The target is the ATP synthase epsilon chain: MADTLKLEIVTPESKIYSEDVEMVTLPGSEGEAGIYPNHVPLMTQVQAGEIVVSRDGNEEIVAIGEGFAEVTGEHVAILTDNAANSGDIDEAAAEQAKAKAEQRLQEGGDISEDEARALNQAVLYSQAQIKAKRRKRG

The starting binder is a nanobody, numbered sequentially along its chain: QLQLVESGGGLVQAGGSLRLSCTASGSTNAMGWFRQGPGKEREFVAVISRSGGSIYYVDSVKGRFTISRDNAKNTLYLQMNSLKSEDTAVYYCAAIEPGGSQFSYWGKGTRVTVSS

Computed backbone of the complex, before any changes:
């Protein structure tokens, strides 16, 4: 039985995380989902949010945009357009992006259902970036 | 109750092209193509969000395959170009029901055989 699984977080541009980990928690639309080694295979949609990674007795956080997770027994691939390790996060830019998306949602008006959904995901991604950056400093 | 029916599979020479289609009996959230080659586990090939704004491919097909959907027809497509023998597999259409997050509806598959 495997004690770890390979976690990869991949954007169209690059692979931003690739490590053997003990467990990963995914931000699902119906709540968080914990993935351990030997998990049954599944493919699921994920919301923008925090990937919480347990590795070497520590927790790491990676901010992701909405996407998909492919889970097999020893491997999890997170497929998303946006992902950031805490070291790469510009907190001020993330705060600004969050405020802009929130302002657009508050104005409402003629925004489509698809645009509203995209703005909500942008808020969630920005929040995840801020949390990941702040946890790294602590 | 959601039904998915694939079509377009067949025998094709390496380097050739095929276009797969999948018609759903109703509205879906995300959809995707998965495949199972001889002696292998099922793997994702491409997934596409409801709006079409998020599209992801397995590395081995990037640049060769294109996923698309027509929500007015409840139809999912996969354009497969520059086919290789390793693309030989049964291709399955899959869908996430509205409001869900997991691919829980699957077609019976369409066979693609790529000969050298």
């Amino acid at each position: 039985m495997a004690d770890t699984l390979k976690l990869e977080i991949v954007t169209p541009e690059s692979k931003i995380y690739s490590e053997d980990v003990e467990m990963v928690t995914l931000p699902g639309s119906e709540g968080e989902a914990g993935i351990y080694p030997n998990h049954v295979p599944l493919m699921t949609q994920v919301q923008a949010g925090e990937i919480v990674v347990s590795r070497d007795g520590n927790e790491e956080i990676v901010a992701i945009g909405e996407g998909f997770a492919e889970v097999t027994g020893e491997h999890v691939a997170i497929l998303t357009d946006n992902a950031a390790n805490s070291g790469d996060i510009d907190e001020a830019a993330a705060e600004q992006a969050k405020a802009k998306a929130e302002q657009r949602l508050q104005e409402g008006g003629d925004i489509s259902e698809d645009e509203a959904r995209a703005l909500n995901q942008a808020v969630l991604y920005s929040q995840a970036q801020i949390k990941a950056k702040r946890r790294k400093r602590g | 109750q959601l039904q998915l029916v694939e079509s377009g599979g067949g025998l094709v020479q390496a380097g050739g092209s095929l276009r797969l289609s999948c018609t759903a009996s109703g509205s879906t959230n995300a959809m995707g193509w998965f495949r199972q080659g001889p002696g292998k586990e099922r793997e994702f090939v491409a997934v596409i969000s409801r709006s079409g704004g998020s599209i992801y491919y397995v590395d081995s097909v990037k640049g060769r395959f294109t996923i698309s959907r027509d929500n007015a027809k409840n139809t999912l497509y996969l354009q497969m170009n520059s086919l290789k023998s390793e693309d030989t597999a049964v291709y399955y259409c899959a869908a996430i029901e509205p409001g869900g997050s997991q691919f829980s509806y699957w077609g019976k598959g369409t066979r693609v055989t790529v000969s050298s």

Every structure and binding outcome here comes from computation rather than experiment.

## Variant 1: positions 47, 51 and 56

The binder gets V to F at position 47, S to V at position 51 and Y to G at position 56. V47 rests on target M43 and F68, and S51 grazes target D114. Y56 lies across target F68, L79, T80 and D81, hydrogen bonding to the D81 backbone.

Under these replacements, the interface is predicted to become much weaker, and no reliable binding mode emerges. Losing the tyrosine ring or crowding position 47 could each be responsible.

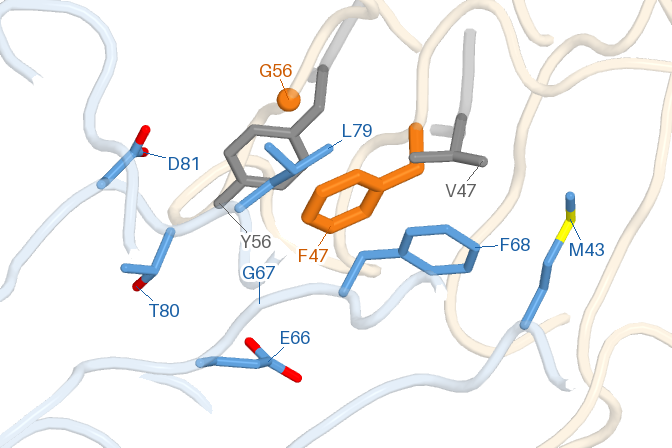
Y to G at position 56 and V to F at position 47, with old side chains in gray, new ones in orange and target residues, including M43, F68 and D81, in blue. Only one of the repeated predictions is pictured each time, with dashes for its possible hydrogen bonds; the text counts only contacts that most of the models share.

## Variant 2: positions 56 and 96

Back on the starting design, the replacements are Y to Q at position 56 and I to Y at position 96. Y56 covers the target patch around F68 and L79, while I96 only brushes target Q45.

Against the target, this pair makes for a far worse predicted binder, which cannot be placed with confidence. Glutamine can hydrogen bond but lacks a broad aromatic face, which may matter, as may the added bulk at position 96.

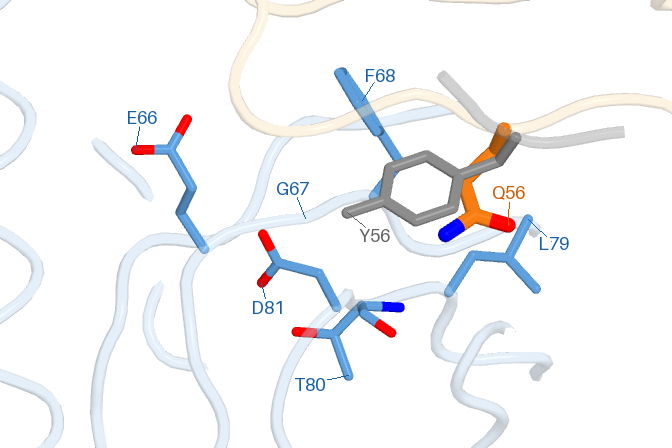
Y to Q at position 56, beside target F68, L79, T80 and D81.

## Variant 3: position 103

The only replacement is F to I at position 103. Binder F103 sits against target M43 and F68, and its backbone hydrogen bonds to that of M43.

When binding is modelled, isoleucine hurts it badly, leaving no dependable pose. Isoleucine is also hydrophobic and offers the same backbone groups, so the reach and flat shape of phenylalanine are probably what suit this spot.

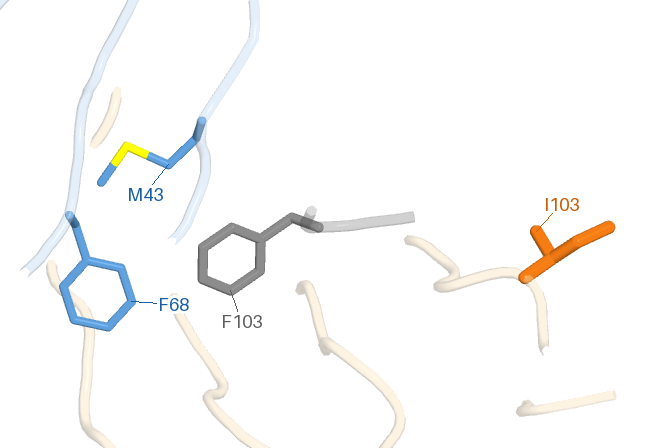
F to I at position 103, overlaid on the earlier pose beside target M43 and F68.

## Variant 4: positions 56 and 103

This variant combines Y to I at position 56 with F to Y at position 103. Both original rings touch target F68, with binder Y56 also reaching target L79 and binder F103 reaching target M43.

Carrying both, the nanobody is expected to bind much more weakly than the running best. No trustworthy complex forms in the model. A hydroxyl at 103 may be awkward among nonpolar neighbours, but the ring at 56 disappears at the same time.

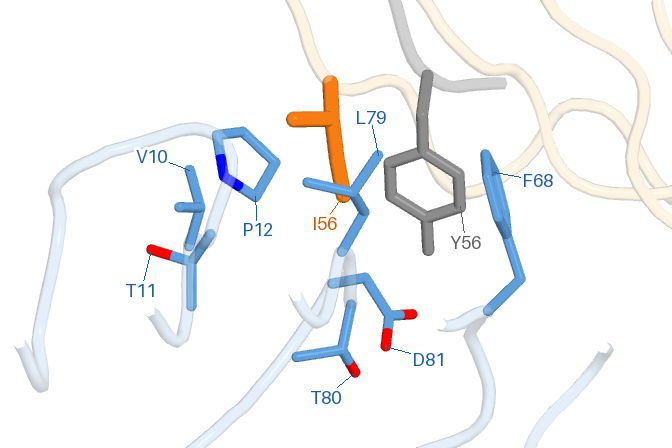
Y to I at position 56, near target P12, F68, L79 and D81.

## Variant 5: positions 29, 100 and 102

Here the binder takes N to Y at position 29, G to S at position 100 and Q to R at position 102. N29 hydrogen bonds to target Q45, G100 skims target E30 and Q45, and Q102 skims target M43 and T44.

With these installed, the binder is predicted to prove far inferior. Its placement is too uncertain for contacts to explain why, although all three side chains grow and could crowd the interface.

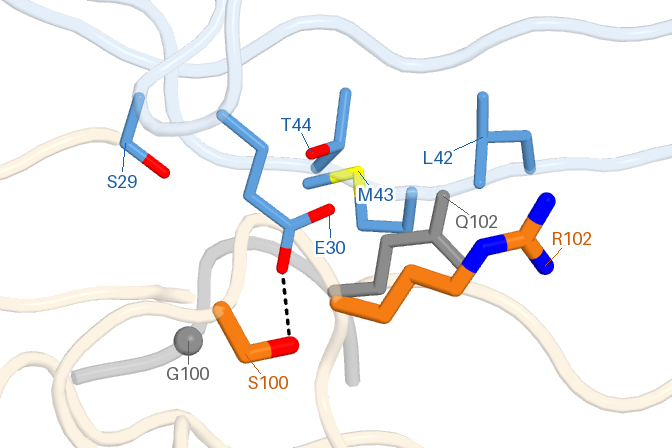
G to S at position 100 and Q to R at position 102, near target S29, E30, M43 and T44.

## Variant 6: position 56

Y to N at position 56 comes alone, replacing the ring that spans target F68, L79, T80 and D81.

The calculations indicate that this disfavors complex formation. Binder N56 keeps only the packing against target L79, and the bond to the target D81 backbone goes. Binder V47 also loses target M43, while the backbones of binder G99 and G100 gain bonds to target S29. Asparagine seems too small and polar to cover the patch.

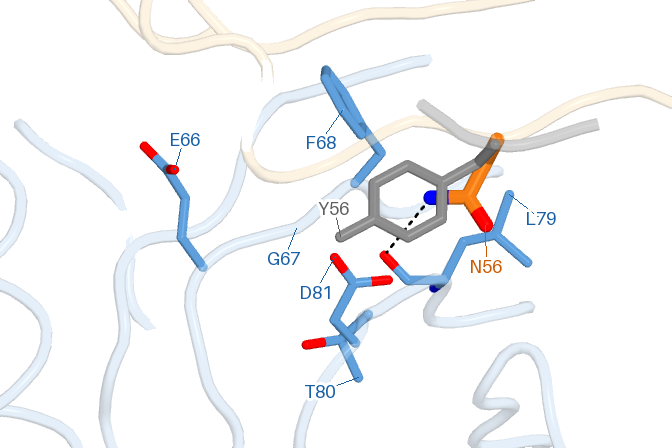
Y to N at position 56, facing target F68, L79, T80 and D81.

## Variant 7: position 49

Still on the starting design, the replacement is S to N at position 49. The serine makes only glancing contact with target F68.

Under this replacement, the modelled interface becomes stronger, and N49 is carried forward. It lightly touches target Q45, E66 and F68, while binder Y56 stops packing against target D81. The longer amide may fill a gap at a polar edge, though such faint contacts do not really explain the gain.

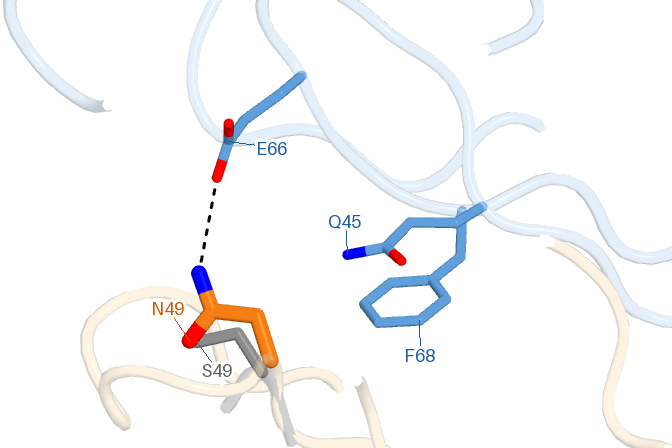
S to N at position 49, near target Q45, E66 and F68.

## Variant 8: positions 30, 51 and 103

The new running best receives A to N at position 30, S to R at position 51 and F to M at position 103. A30 leans on target F68, S51 on target D114, and F103 on target M43 and F68.

The trio makes for a much worse binder in the prediction, with no credible pose. Losing the ring at 103 is a reasonable suspect given variant 3, but the other replacements may contribute.

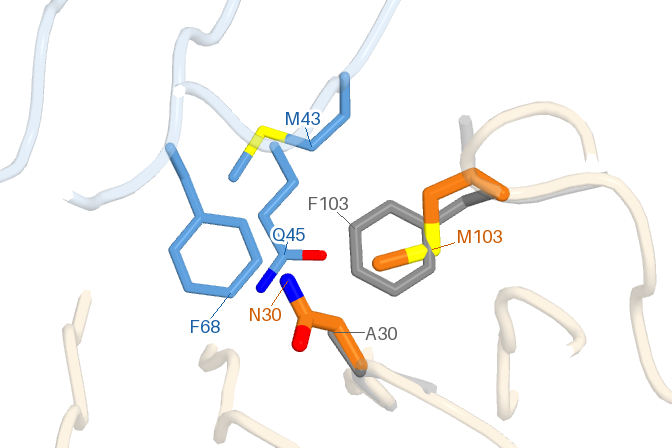
F to M at position 103 and A to N at position 30, overlaid on the earlier pose with target M43, Q45 and F68.

## Variant 9: positions 53 and 103

Next come G to Y at position 53 and F to H at position 103. Binder G53 just reaches target D81, and binder F103 lies against target M43 and F68.

Evaluated computationally, the pair hurts binding severely, and the binder's position is unresolved. Histidine may be too polar for this hydrophobic spot, or tyrosine too large for position 53.

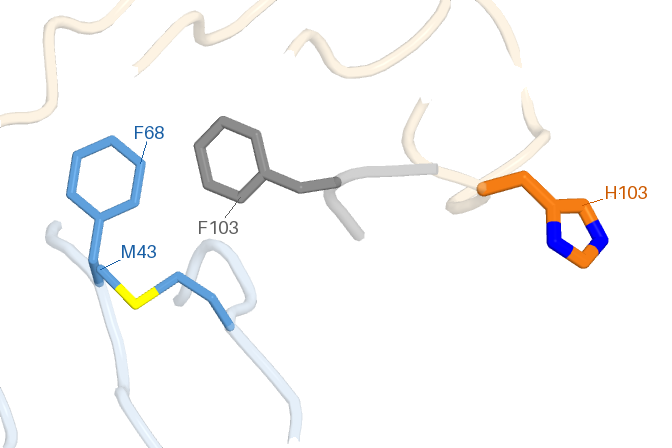
F to H at position 103, overlaid on the earlier pose next to target M43 and F68.

## Variant 10: positions 56 and 99

The replacements are Y to H at position 56 and G to Q at position 99. Binder Y56 covers target F68, L79 and T80 and hydrogen bonds to target D81. Binder G99 has no consistent partner.

Carrying these, the nanobody is predicted to bind more strongly than the running best, so both stay. H56 gives up the bonds to target D81 but keeps the packing and adds target P12, while Q99 has no stable contact here. Histidine may preserve a flat face that asparagine could not, although neither replacement is tested alone.

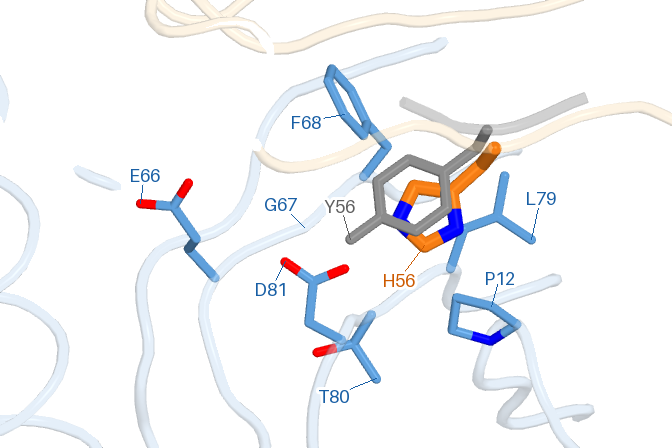
Y to H at position 56, among target P12, F68, L79 and T80.

## Variant 11: positions 30, 53 and 54

The binder now takes A to G at position 30, G to S at position 53 and S to V at position 54. A30 touches target F68, G53 has no lasting contact, and S54 hydrogen bonds to target D81.

With all three installed, the binder proves superior in the model and becomes the running best. The pose shifts. V54 nestles against target G67, F68, L79, T80 and D81, S53 bonds to target D81, and the G30 backbone bonds to target Q45.

Elsewhere, binder N49 settles onto target E66 and F68, and binder R50 forms a salt bridge with target D114. Binder F34, F44 and H56 lose target M43, L79 and P12, respectively. Valine plausibly buries the nonpolar patch while its neighbour takes over the polar bond, but the credit belongs to the set.

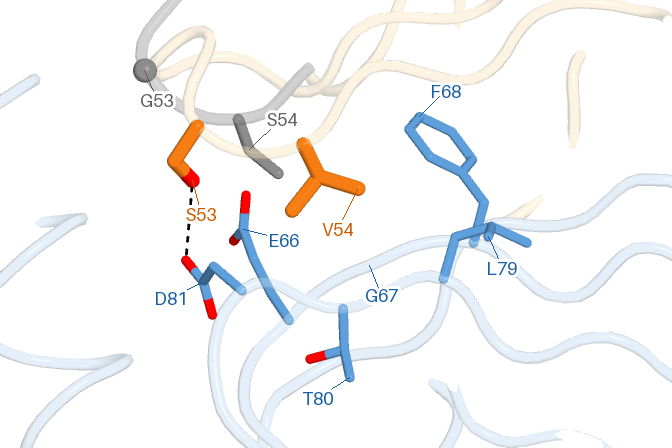
S to V at position 54 and G to S at position 53, beside target G67, F68, L79, T80 and D81.

## Variant 12: positions 54 and 56

V to S at position 54 and H to Y at position 56 restore two starting residues. V54 occupies the patch around target F68, while H56 now hydrogen bonds to target E70 and touches target L79.

The calculations indicate that this pair disfavors the complex. Y56 regains its earlier contacts, but S54 hardly reaches the target. Binder N29 and S53 lose their bonds to target Q45 and D81, respectively. Valine with histidine appears to fit this surface better than serine with tyrosine.

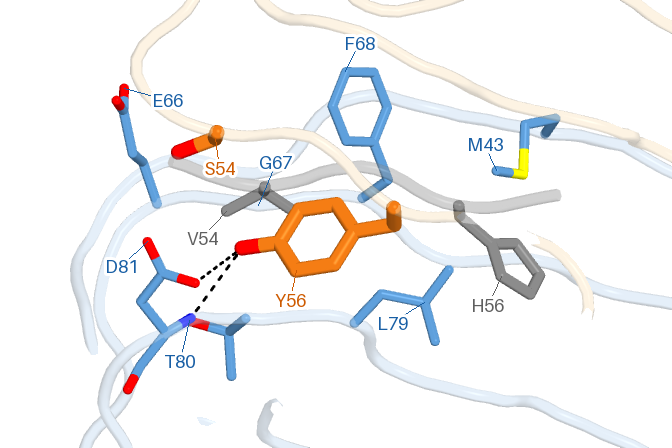
H to Y at position 56 and V to S at position 54, near target F68, L79, T80 and D81.

## Variant 13: positions 29 and 30

This variant has N to V at position 29 and G to Y at position 30. Binder N29 hydrogen bonds to target Q45 and R117, and the binder's G30 backbone also bonds to that glutamine.

Under these replacements, the computed interface becomes far weaker. Y30 packs against target Q45 and G67 and bonds to target E66 and the G67 backbone. However, the original bonds vanish, and binder N49 loses its packing on target E66 and F68. The new ring probably disrupts more than it contributes, and valine's side chain cannot hydrogen bond.

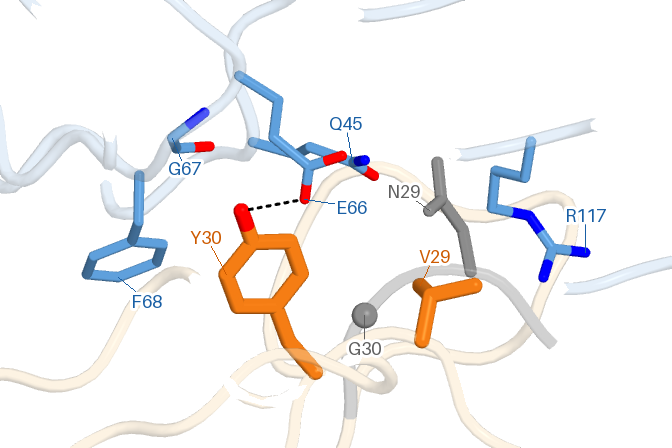
G to Y at position 30 and N to V at position 29, with target Q45, E66, G67 and R117.

## Variant 14: positions 48 and 53

The replacements are I to V at position 48 and S to Y at position 53. Binder I48 grazes target F68, and binder S53 hydrogen bonds to target D81.

Together they make for a far worse predicted binder. V48 keeps the same marginal contact, while Y53 finds no steady partner. Binder V54 loses target G67, and binder S101 loses a bond to the target Q45 backbone. The contacts suggest that position 53 suits a small donor, though a shorter side chain at 48 could also disturb the nanobody's own packing.

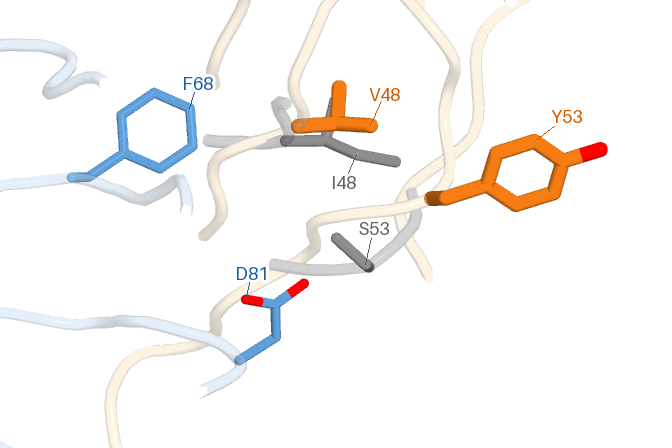
S to Y at position 53 and I to V at position 48, near target F68 and D81.

## Variant 15: positions 54, 56 and 102

V to S at position 54 and H to Y at position 56 now come with Q to L at position 102. V54 covers the target F68 patch, H56 meets target E70 and L79, and Q102 brushes target T44.

When binding is computed, this set hurts it. L102 only skims target L42, M43 and T44, and the losses seen in variant 12 recur. The leucine apparently buries too little surface to compensate.

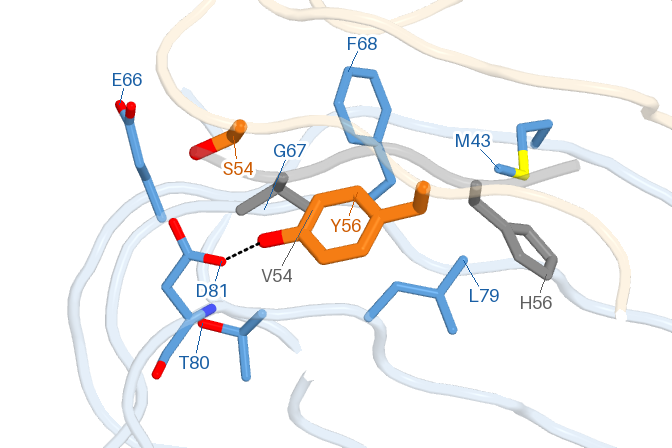
H to Y at position 56 and V to S at position 54, with target M43, F68, L79 and D81.

## Variant 16: positions 29, 99 and 100

The binder gets N to Y at position 29, Q to S at position 99 and G to T at position 100. N29 bonds to target Q45 and R117. The Q99 backbone now bonds to target S29, which binder G100 lightly touches.

Carrying these, the nanobody is expected to bind more weakly than the running best. Y29 rests against target R117 without either hydrogen bond, and S99 and T100 make only faint contacts. The binder P98 backbone picks up target S29, but binder S101 loses a bond to the target Q45 backbone. A thinner polar network is the likely cost.

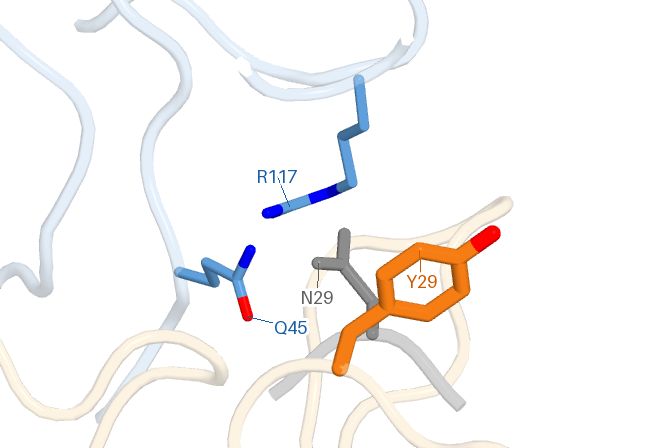
N to Y at position 29, beside target Q45 and R117.

## What the predictions favor

The overall best is variant 11, predicted to bind far better than the start. It carries A to G at position 30, S to N at 49, G to S at 53, S to V at 54, Y to H at 56 and G to Q at 99.

Its sequence is: QLQLVESGGGLVQAGGSLRLSCTASGSTNGMGWFRQGPGKEREFVAVINRSGSVIHYVDSVKGRFTISRDNAKNTLYLQMNSLKSEDTAVYYCAAIEPQGSQFSYWGKGTRVTVSS

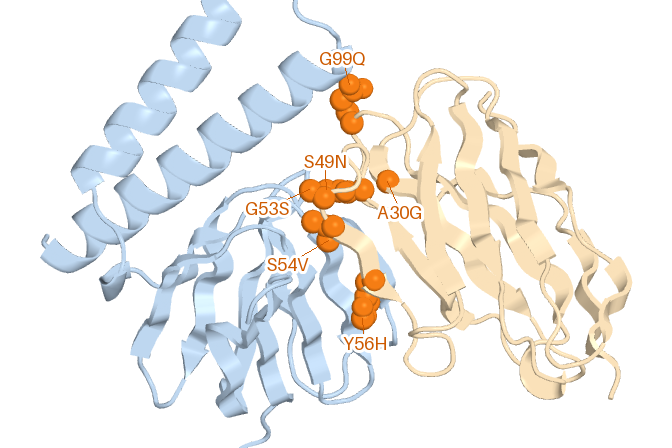
The whole final complex, with the target in pale blue, the binder in pale orange and side chains that differ from the start as orange spheres.

The predictions favor close hydrophobic cover over target M43, F68 and L79, supplied by binder F44, V47, V54 and F103. The evidence is most direct for phenylalanine at 103, whereas F44 is never varied. Position 56 seems to want a ring, preferably histidine bonded to target E70 when valine occupies 54.

Around that core, they favor mostly compact polar partners: binder N29 and the G30 backbone for target Q45, binder N49 for target E66, binder S53 for target D81, and binder S101 for target S29, T44 and Q45. Binder R50 adds a positive charge opposite target D114.

They argue against replacing F103, removing the ring at 56, or putting tyrosine at binder positions 29, 30 or 53, although those tyrosines appear only alongside other replacements. On this target, the models favor keeping the surrounding hydrogen bonds over trading them for bulk.